# Reshaping a nanobody against an HxlR family regulator

The target is an HxlR family transcriptional regulator from unclassified *Streptomyces*.

Target sequence: MTRSRAQDPNVCGVTAAIAVIDGKWKTSLLWLLESGPHRPGELRRRLPGLTEKVLTQALREMAEDGLVRREVHDVLPPKTVYSLTGFGRDLAVAVNPMAEWGHRRLERLREDQGGHEREREREHEAAS

Starting nanobody, with residues numbered straight along the chain: QVQLVESGGGLVQAGGSLRLSCAASGLDISNYNLGWFRQAPGKEREFVAAIRVSGRTTYADSVKGRFTISRDNSKNTQYLQMNSLKPEDTAVYYCAAQLGFGPPSLEYFHYWGQGTQVTVSS

Computed backbone of the complex, before any changes:
């Protein structure tokens, strides 16, 4: 996947930030890696449904964006781990306010669905 | 290096109160959701209380109205005020922290304390 948005001088900061957390898995990977280095197998085990192909691509993109680093430990067999860079950790912290806003949005959606369900129940009761 | 250290546990008679503290070092708790868990002998660790980065609190049904979680970001410390204690509250209590935006499908905390014993005599 290309990173053309990061190269555009007219892209605002919010758009640039959203571009590096795009896709299904990058925020979850950012979250997992905050606590320390992880091997690819550990990441897959903690994210059910994440395939090796999708994980490899996501980690490559995050590395290209300067968010993670890949280290190969000098042991036999060689052990690869991924960890956040300082820049990646800064992003992880910056996501917190967005997540809190998102949680409130989900609560509003649940409340709206509950209200529509109660209204439909009253209509059915009145018709019977 | 991240450390969470609990204090304030001990022996108390039923109906009494205790306040647990959890001091953090190596992280800034203002960026973390914080929680308390407990484990009684022979049982699995269970959720007690949590407080989000936003300040929103959540409690297990068994402790609602009796326990209050709070945080003091300036002291990098969280608290669990436990009132109207019952013998069934006897357990090792653990504080915990997770980065503030964790996905719902990952129901675990990154960091844990070593635990403090709370014993409620009948």
């Amino acid at each position: 996947m290309t990173r053309s948005r990061a190269q555009d001088p007219n892209v605002c900061g919010v758009t640039a930030a959203i571009a590096v957390i795009d896709g299904k898995w990058k925020t979850s990977l950012l979250w997992l890696l905050e606590s320390g280095p992880h091997r690819p197998g550990e990441l897959r085990r903690r994210l059910p449904g994440l395939t090796e192909k999708v994980l490899t691509q996501a980690l490559r993109e995050m590395a290209e964006d300067g968010l993670v680093r890949r280290e190969v430990h000098d042991v036999l067999p060689p052990k690869t781990v991924y960890s956040l860079t300082g820049f990646g950790r800064d992003l992880a912290v910056a996501v917190n306010p967005m997540a809190e806003w998102g949680h409130r949005r989900l609560e509003r959606l649940r409340e709206d669905q509950g209200g529509h369900e109660r209204e439909r129940e009253r209509e059915h009761e009145a018709a019977s | 290096q991240v450390q969470l250290v609990e204090s304030g546990g001990g022996l108390v008679q039923a109906g009494g109160s205790l306040r647990l503290s959890c001091a953090a070092s190596g992280l800034d708790i203002s960026n973390y959701n914080l929680g308390w868990f407990r484990q009684a002998p022979g049982k699995e660790r269970e959720f007690v209380a949590a407080i989000r980065v936003s300040g929103r609190t959540t409690y297990a049904d068994s402790v609602k109205g009796r326990f209050t979680i709070s945080r003091d970001n300036s002291k990098n410390t969280q608290y669990l005020q436990m009132n109207s204690l019952k013998p069934e509250d006897t357990a090792v209590y653990y504080c915990a922290a997770q980065l503030g935006f964790g996905p719902p499908s990952l129901e675990y905390f990154h960091y844990w304390g070593q635990g403090t014993q709370v014993t409620v005599s009948s």

Every structure and binding outcome described here is a computed estimate, and only experiments could confirm it.

## Round 1: N31W + V53I + F101P

This round touched all three binding loops (CDRs). In CDR1, N31W swapped a small polar side chain for a large aromatic one. In CDR2, V53I added a little greasy bulk. In CDR3, F101P traded an aromatic ring for a rigid proline. The parent had no reliable modelled pose, so what the old residues touched is unknown.

The triple variant scored below the parent, which stayed in place. Its own pose was no more trustworthy, so the contacts cannot say which replacement did the harm. Losing the ring at 101 is one possibility.

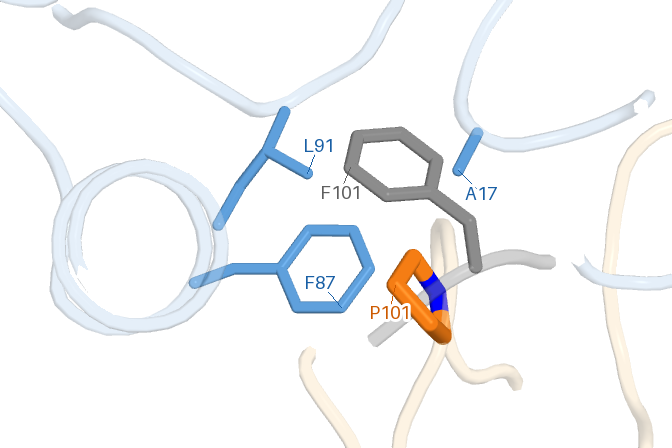
Close-up of F101P near target residues A17, F87 and L91, with the old binder laid onto the new pose; the old side chain is gray, the new one orange and the target blue. In every panel, a dashed line is a polar contact in that particular model; the text follows the consensus of the predictions, so the two can differ.

## Round 2: Y32L

Y32 sits in CDR1. Leucine keeps some of its greasy character but has neither the aromatic ring nor the hydroxyl. The parent's contacts here were still unresolved.

Predicted affinity decreased, and the parent was kept. No dependable contacts emerged for L32 either. Because this was a single replacement, though, the predicted loss belongs to it alone, and the missing ring, the missing hydroxyl or both could be behind it.

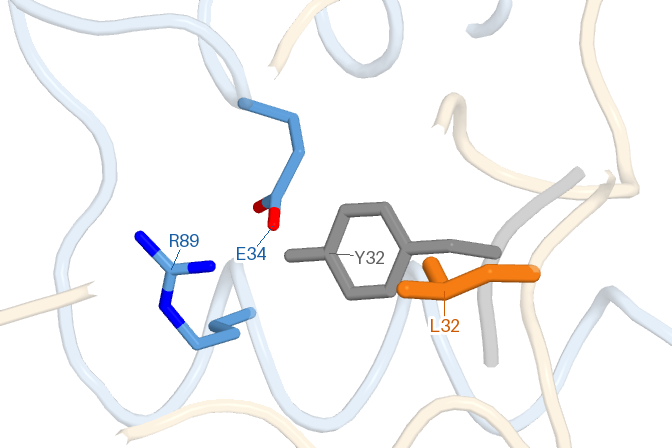
Close-up of Y32L beside the target's E34 and R89.

## Round 3: Y32F

The same CDR1 position was changed again, this time to phenylalanine. That keeps the ring and removes only the hydroxyl. As before, the model gave no firm view of what Y32 touched.

The replacement was computed to be unfavorable, so Y32 remained. The new pose was also uncertain, but the comparison is useful: with the ring still present, the lost hydroxyl is the likeliest reason for the predicted drop.

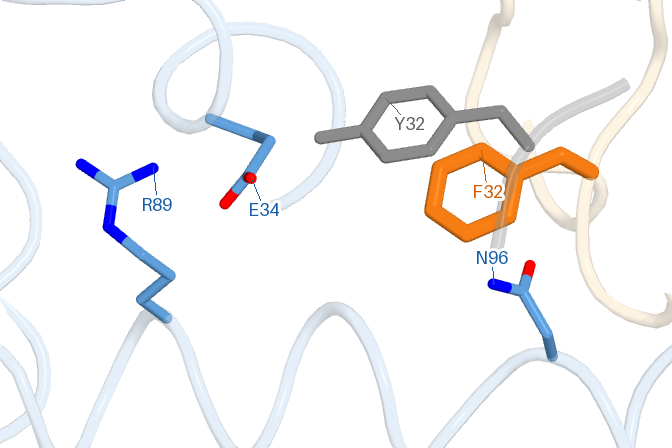
Close-up of Y32F beside the target's E34, R89 and N96.

## Round 4: V53D + P103Y

V53D put a negative charge in place of a greasy side chain in CDR2. P103Y, in CDR3, exchanged a compact, rigid proline for a large aromatic residue with a hydroxyl. Neither old residue had contacts that could be read with confidence.

Together they were expected to hurt binding, and the parent carried on. The variant's pose was equally unclear, so the contacts do not explain the result, and the two replacements cannot be separated.

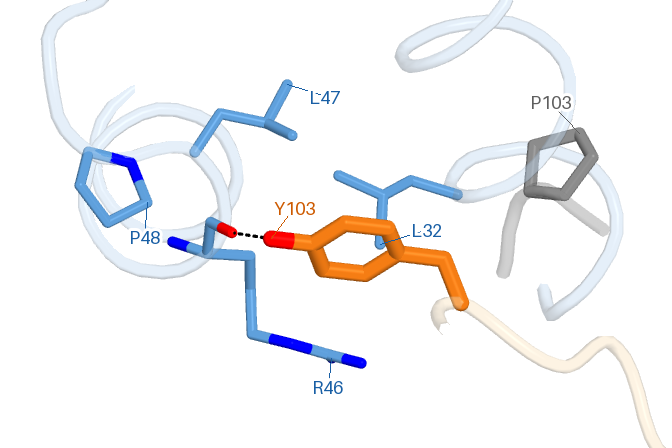
Close-up of P103Y near the target's L32, R46, L47 and P48, with the old binder laid onto the new pose.

## Round 5: Y32I + L99I + Y111F

Y32I took the ring and hydroxyl out of CDR1. In CDR3, L99I moved a branch within a side chain of the same size, while Y111F removed a hydroxyl and left the ring. The parent's contacts at all three positions were unknown.

This combination scored below the parent and was dropped. No reliable contacts appeared afterwards. The loss at position 32 fits the two earlier single replacements there, but the other two changes may have contributed.

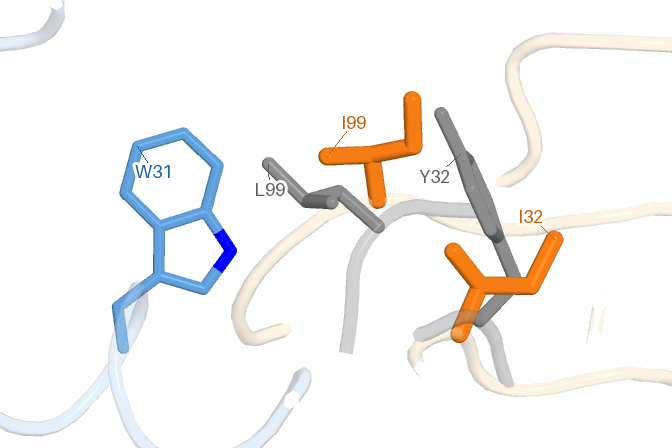
Close-up of L99I and Y32I around the target's W31, with the old binder laid onto the new pose.

## Round 6: S54V + G100K

S54V replaced a small polar residue in CDR2 with a greasy one. G100K gave a CDR3 glycine, which has no side chain, a long and positively charged one. The model could not settle what either position touched in the parent.

Predicted affinity fell, leaving the parent unchanged. With no trustworthy pose for the variant, neither replacement can be singled out. Crowding from the long lysine is only a possibility.

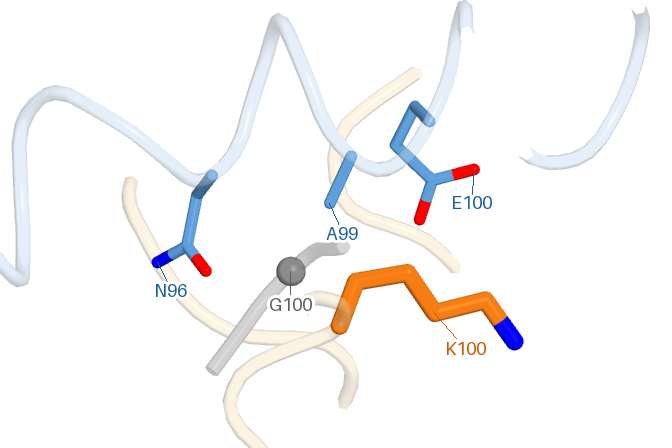
Close-up of G100K near the target's N96, A99 and E100, with the old binder laid onto the new pose.

## Round 7: Y111A

Y111 lies near the end of CDR3. Alanine cuts this large, polar aromatic side chain down to a single methyl group. What Y111 touched in the parent was not resolved.

The replacement was computed to be unfavorable, and tyrosine stayed. The contacts were no clearer afterwards, but with only one change made, the predicted cost can be assigned to it. Lost aromatic bulk, a lost hydroxyl or both would fit.

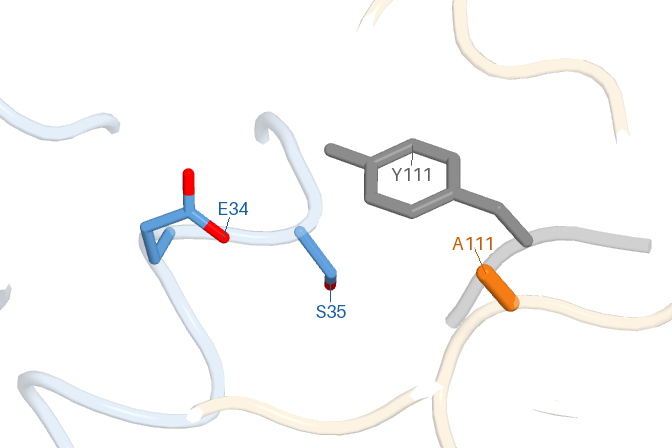
Close-up of Y111A beside the target's E34 and S35.

## Round 8: R52K + F101L + Y111A

R52K kept the positive charge in CDR2 on a different side chain. F101L kept position 101 in CDR3 greasy but took away its ring, and Y111A returned alongside them. The parent still offered no firm contacts for any of the three.

The trio scored below the parent, which was retained. The pose remained unreliable. Y111A had already looked harmful alone, so it probably accounts for some of the loss; the effects of the other two are hidden.

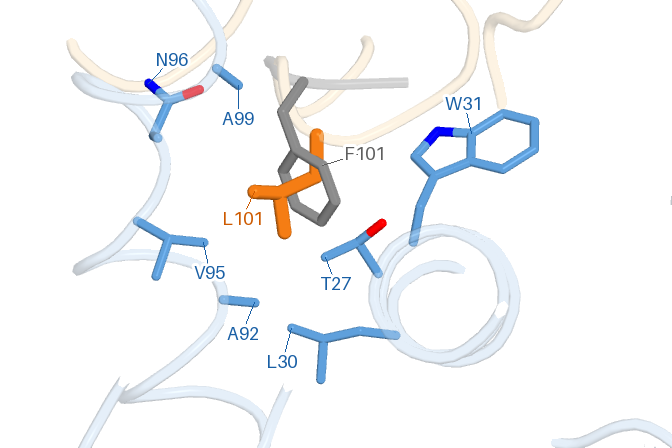
Close-up of F101L among the target's T27, L30, W31, A92, V95, N96 and A99.

## Round 9: Q98R + F101Y

Both replacements fell in CDR3. Q98R exchanged a neutral polar side chain for a positively charged one, and F101Y added a hydroxyl to an existing ring. Neither old residue had a dependable set of contacts.

The pair scored above the parent and became the new parent. It also came with a readable pose. Y101 packed against the target's W31, A92, V95, N96 and A99, its side chain hydrogen-bonded to the backbone of A92, and its own backbone hydrogen-bonded to W31. R98 made only slight contact with W31. Tyrosine's mix of ring and hydroxyl probably suits this site, though the two replacements were never tested apart.

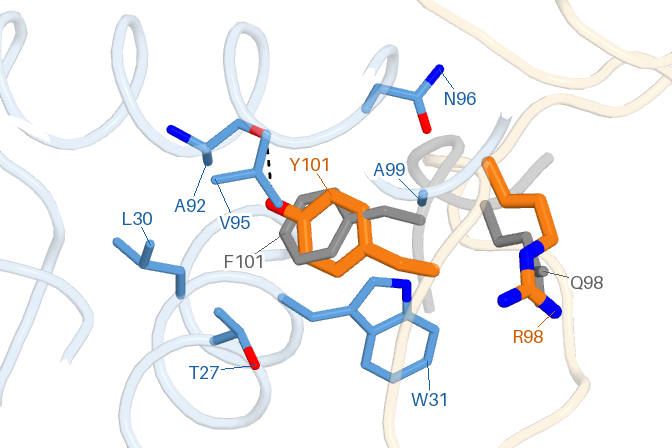
Close-up of F101Y and Q98R among the target's T27, L30, W31, A92, V95, N96 and A99.

## Round 10: T58Y

T58, in CDR2, had no lasting contact with the target. Tyrosine offered a much larger, aromatic side chain with more reach.

The prediction barely moved, and the parent was kept. Y58 did find the target, packing on R122 and A126, and the binder's Y101 gained packing on T27. Elsewhere, the binder's P103 lost packing on S28, and its L106 lost packing on the target's W31 and L32. Gains and losses may simply have cancelled.

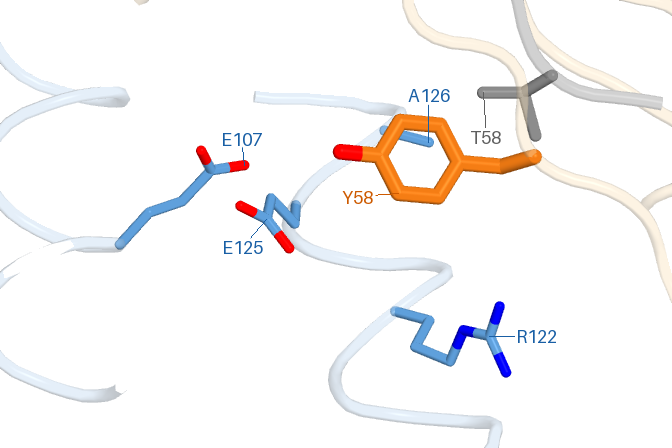
Close-up of T58Y near the target's E107, R122, E125 and A126.

## Round 11: N31Y

In CDR1, N31 packed on the target's V93, and its backbone hydrogen-bonded to N96. Tyrosine brought a large aromatic side chain to the same spot.

The variant came out level with the parent, which therefore stayed. Y31 kept both contacts and added packing on N96, while the binder's R52 lost a hydrogen bond to H103. That trade may explain the flat result. The backbone hydrogen bond survived the change of side chain.

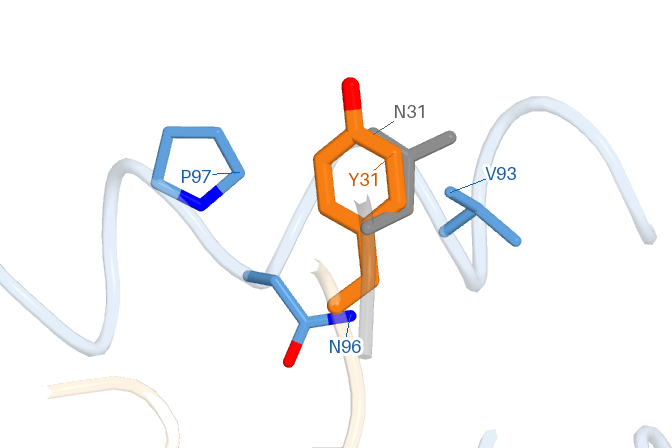
Close-up of N31Y beside the target's V93, N96 and P97.

## Round 12: Y101T + G102L

Y101 held the broad set of contacts described in round 9, reaching W31, A92, V95, N96 and A99. Its CDR3 neighbor G102 only grazed W31. Y101T kept a hydroxyl but lost the ring, and G102L added a greasy side chain where there had been none.

Predicted affinity dropped sharply, and the parent was retained. The model no longer gave a dependable pose. Losing the aromatic surface at 101 is a likely factor, but G102L may share the blame.

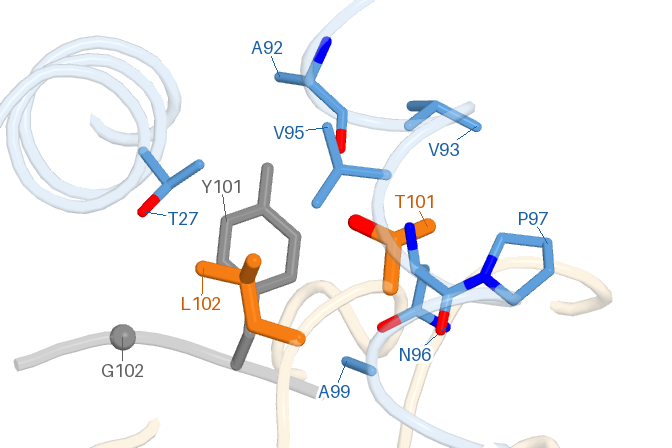
Close-up of Y101T and G102L near the target's T27, A92, V93, V95, N96, P97 and A99, with the variant laid onto the earlier design's pose.

## Round 13: E107K

E107 of the binder, in CDR3, had no steady contact with the target. Lysine reversed its charge from negative to positive.

This single replacement was expected to help, and it was carried forward in a new parent. K107 made only faint contact with the target's A127 and S128, too little to explain the gain. The charge may matter more than the touch, since the target's tail carries glutamates such as E125 that would favor a positive neighbor over a negative one.

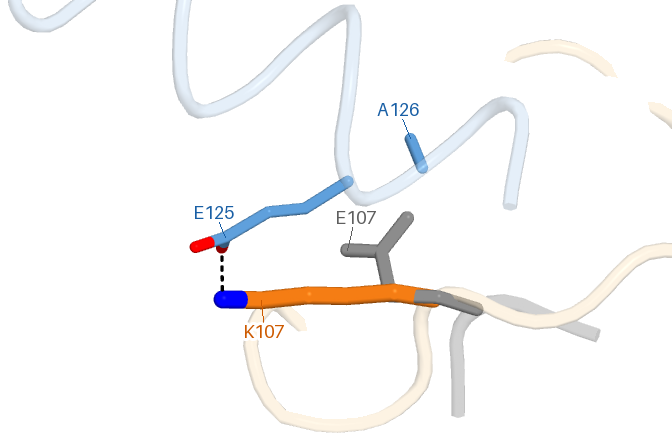
Close-up of E107K near the target's E125 and A126.

## Round 14: T58Y + G100S + H110S

T58 again started without lasting contact. In CDR3, the backbone of G100 hydrogen-bonded to the target's N96 and H103, and H110 packed on W31 and S35. The changes gave position 58 a large ring, gave position 100 a small polar side chain, and shrank position 110.

Overall, the trio matched the parent, so the parent stayed. Y58 hydrogen-bonded to H103 and packed on E125 and A126. S100 kept its backbone bond to N96 but lost the one to H103; its side chain hydrogen-bonded to N96 and E100, and it packed on E100. S110 made only light contact with W31 and S35, while the binder's Y111 gained packing on S35. New contacts were probably offset by lost ones.

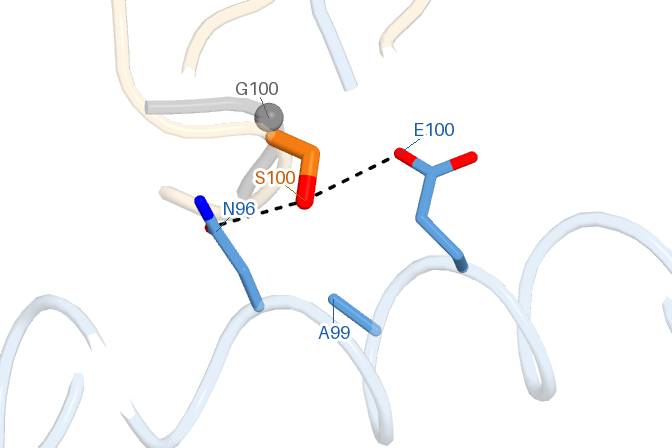
Close-up of G100S beside the target's N96, A99 and E100.

## Round 15: N33I + G100S + H110S

N33, in CDR1, lightly touched the target's N96 and E100. Isoleucine made that position greasy. G100S and H110S returned with it, starting from the same contacts as in round 14.

The combination scored above the parent and replaced it. The binder shifted in its modelled pose. I33 had no steady contact, while S100 formed the same bonds to N96 and E100 as before. S110 stayed close to W31, E34 and S35 without packing firmly, and Y111 again gained packing on S35. In exchange, the binder lost R52's salt bridge with E100 and P103's packing on S28 and L47. The contacts do not clearly explain the gain. N33I is the part not seen in round 14, but its effect was not isolated.

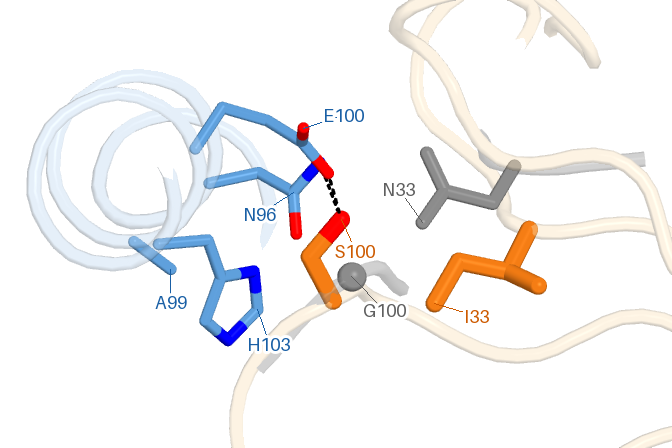
Close-up of G100S and N33I near the target's N96, A99, E100 and H103.

## Round 16: R56K + S110G

R56, in CDR2, packed on the target's E107 and formed a salt bridge with it. S110, in CDR3, lightly touched W31, E34 and S35. R56K kept the positive charge, while S110G removed a small side chain altogether.

The computed result was essentially unchanged, and the parent stayed. K56 held no steady contact, and G110 only brushed S35. The salt bridge may therefore add little, unless S110G made up for its loss.

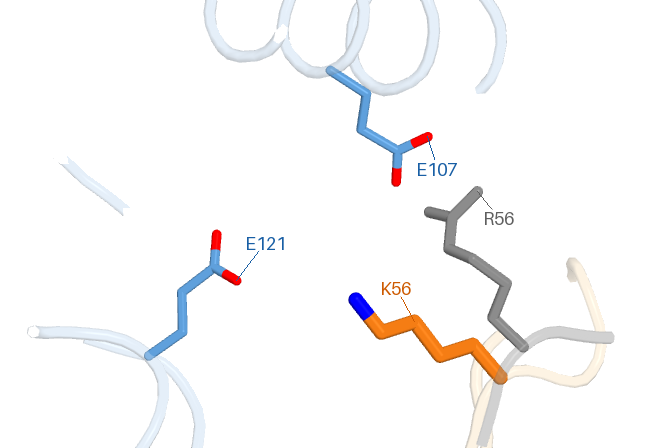
Close-up of R56K near the target's E107 and E121.

## Round 17: L99Y + P103V

In CDR3, L99 packed on the target's E34, A92 and N96, and its backbone hydrogen-bonded to W31. P103 packed on W31. L99Y brought in a larger, aromatic side chain, and P103V replaced a rigid residue with a more flexible greasy one.

The pair was computed to be strongly unfavorable, and the parent was kept. No reliable pose remained. Tyrosine may be too large for the space leucine filled, but P103V could also have contributed.

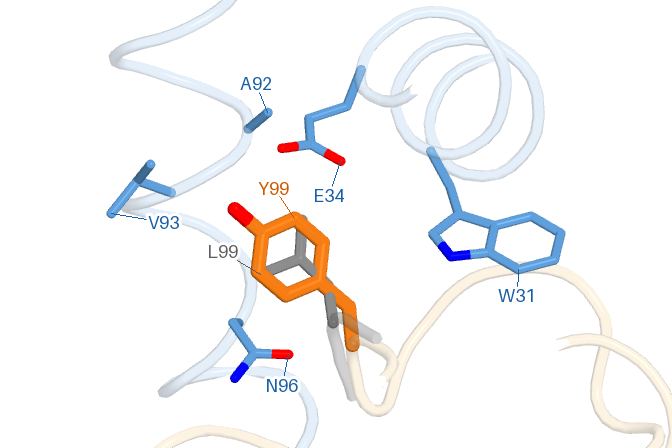
Close-up of L99Y among the target's W31, E34, A92, V93 and N96.

## Round 18: T58E + S100Q

T58 had no lasting contact. S100 hydrogen-bonded to the target's N96 through both backbone and side chain, and its side chain also bonded to E100, on which it packed. T58E introduced a negative charge in CDR2, and S100Q lengthened a polar side chain in CDR3.

This variant scored far below the parent, which was retained. E58 found no steady contact. Q100 kept the backbone bond to N96, packed on N96, A99 and H103, and hydrogen-bonded to H103, but its contact with E100 was gone. The pose shifted, costing L99 its backbone bond to W31 and Y101 its packing on A99. The longer side chain may have disturbed its neighbors, though T58E cannot be cleared.

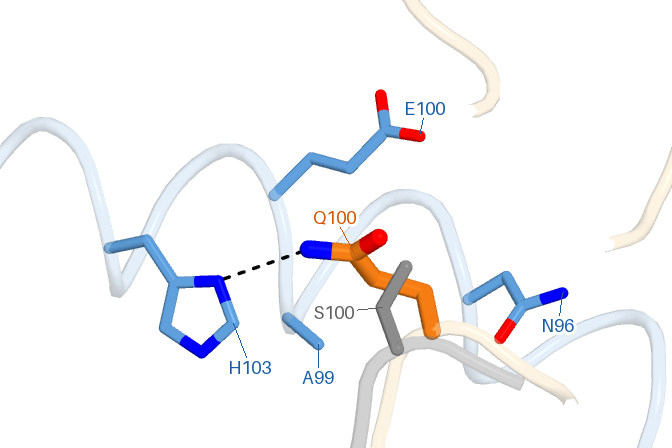
Close-up of S100Q near the target's N96, A99, E100 and H103.

## The best design overall

The round 15 variant finished as the best design, predicted to be far better than the starting nanobody. It carries N33I, Q98R, G100S, F101Y, E107K and H110S, and its modelled interface deserves moderate confidence.

Final nanobody: QVQLVESGGGLVQAGGSLRLSCAASGLDISNYILGWFRQAPGKEREFVAAIRVSGRTTYADSVKGRFTISRDNSKNTQYLQMNSLKPEDTAVYYCAARLSYGPPSLKYFSYWGQGTQVTVSS

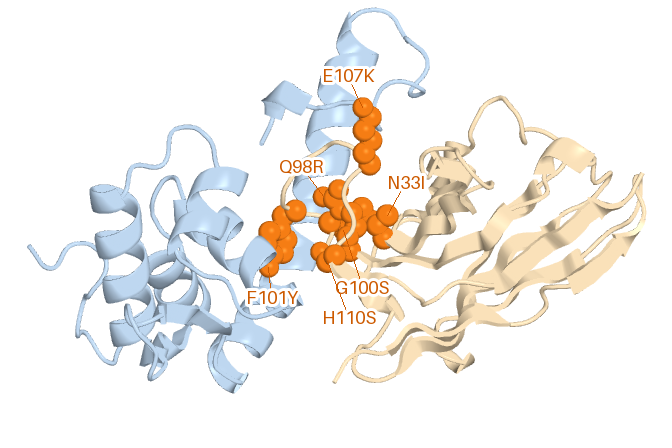
The whole final complex, with the target in pale blue, the binder in pale orange and the side chains that differ from the start as orange spheres.

## What this target wants from a binder

The predictions favor a CDR3 built around Y101. This position calls for an aromatic side chain with a hydroxyl, able to pack among the target's T27, W31, A92, V95, N96 and A99 while bonding to the backbone of A92. Proline, leucine and threonine all appeared in losing variants here, though always with other changes.

Beside it, position 99 favors leucine, which packs on E34, A92 and N96; isoleucine and tyrosine both fared worse in combinations. Position 100 seems to want something small and polar. Serine bonds to N96 and E100, whereas the longer lysine and glutamine appeared only in losing combinations. P103, packed on W31, is also best left alone on present evidence.

Two tyrosines have firmer support. Y32 bonds to the target's E34, and replacing it with leucine or phenylalanine alone was predicted to hurt, so both ring and hydroxyl are worth keeping. Y111 bonds to E34 and packs on E34 and S35, and cutting it to alanine alone also looked costly.

At the edges, a positive charge at binder position 107 was favored over a negative one. Position 31 tolerated tyrosine, helped perhaps by a backbone bond that does not depend on the side chain. Position 58 gained contacts with tyrosine but no predicted benefit, a reminder that more contact is not always better binding.

The main things to avoid are stripping the hydroxyl from Y32, removing the ring at 101 or 111, and placing long side chains at 100. The advice on 32 and 111 rests on single replacements; that on 100 and 101 is less certain, because other changes always came along.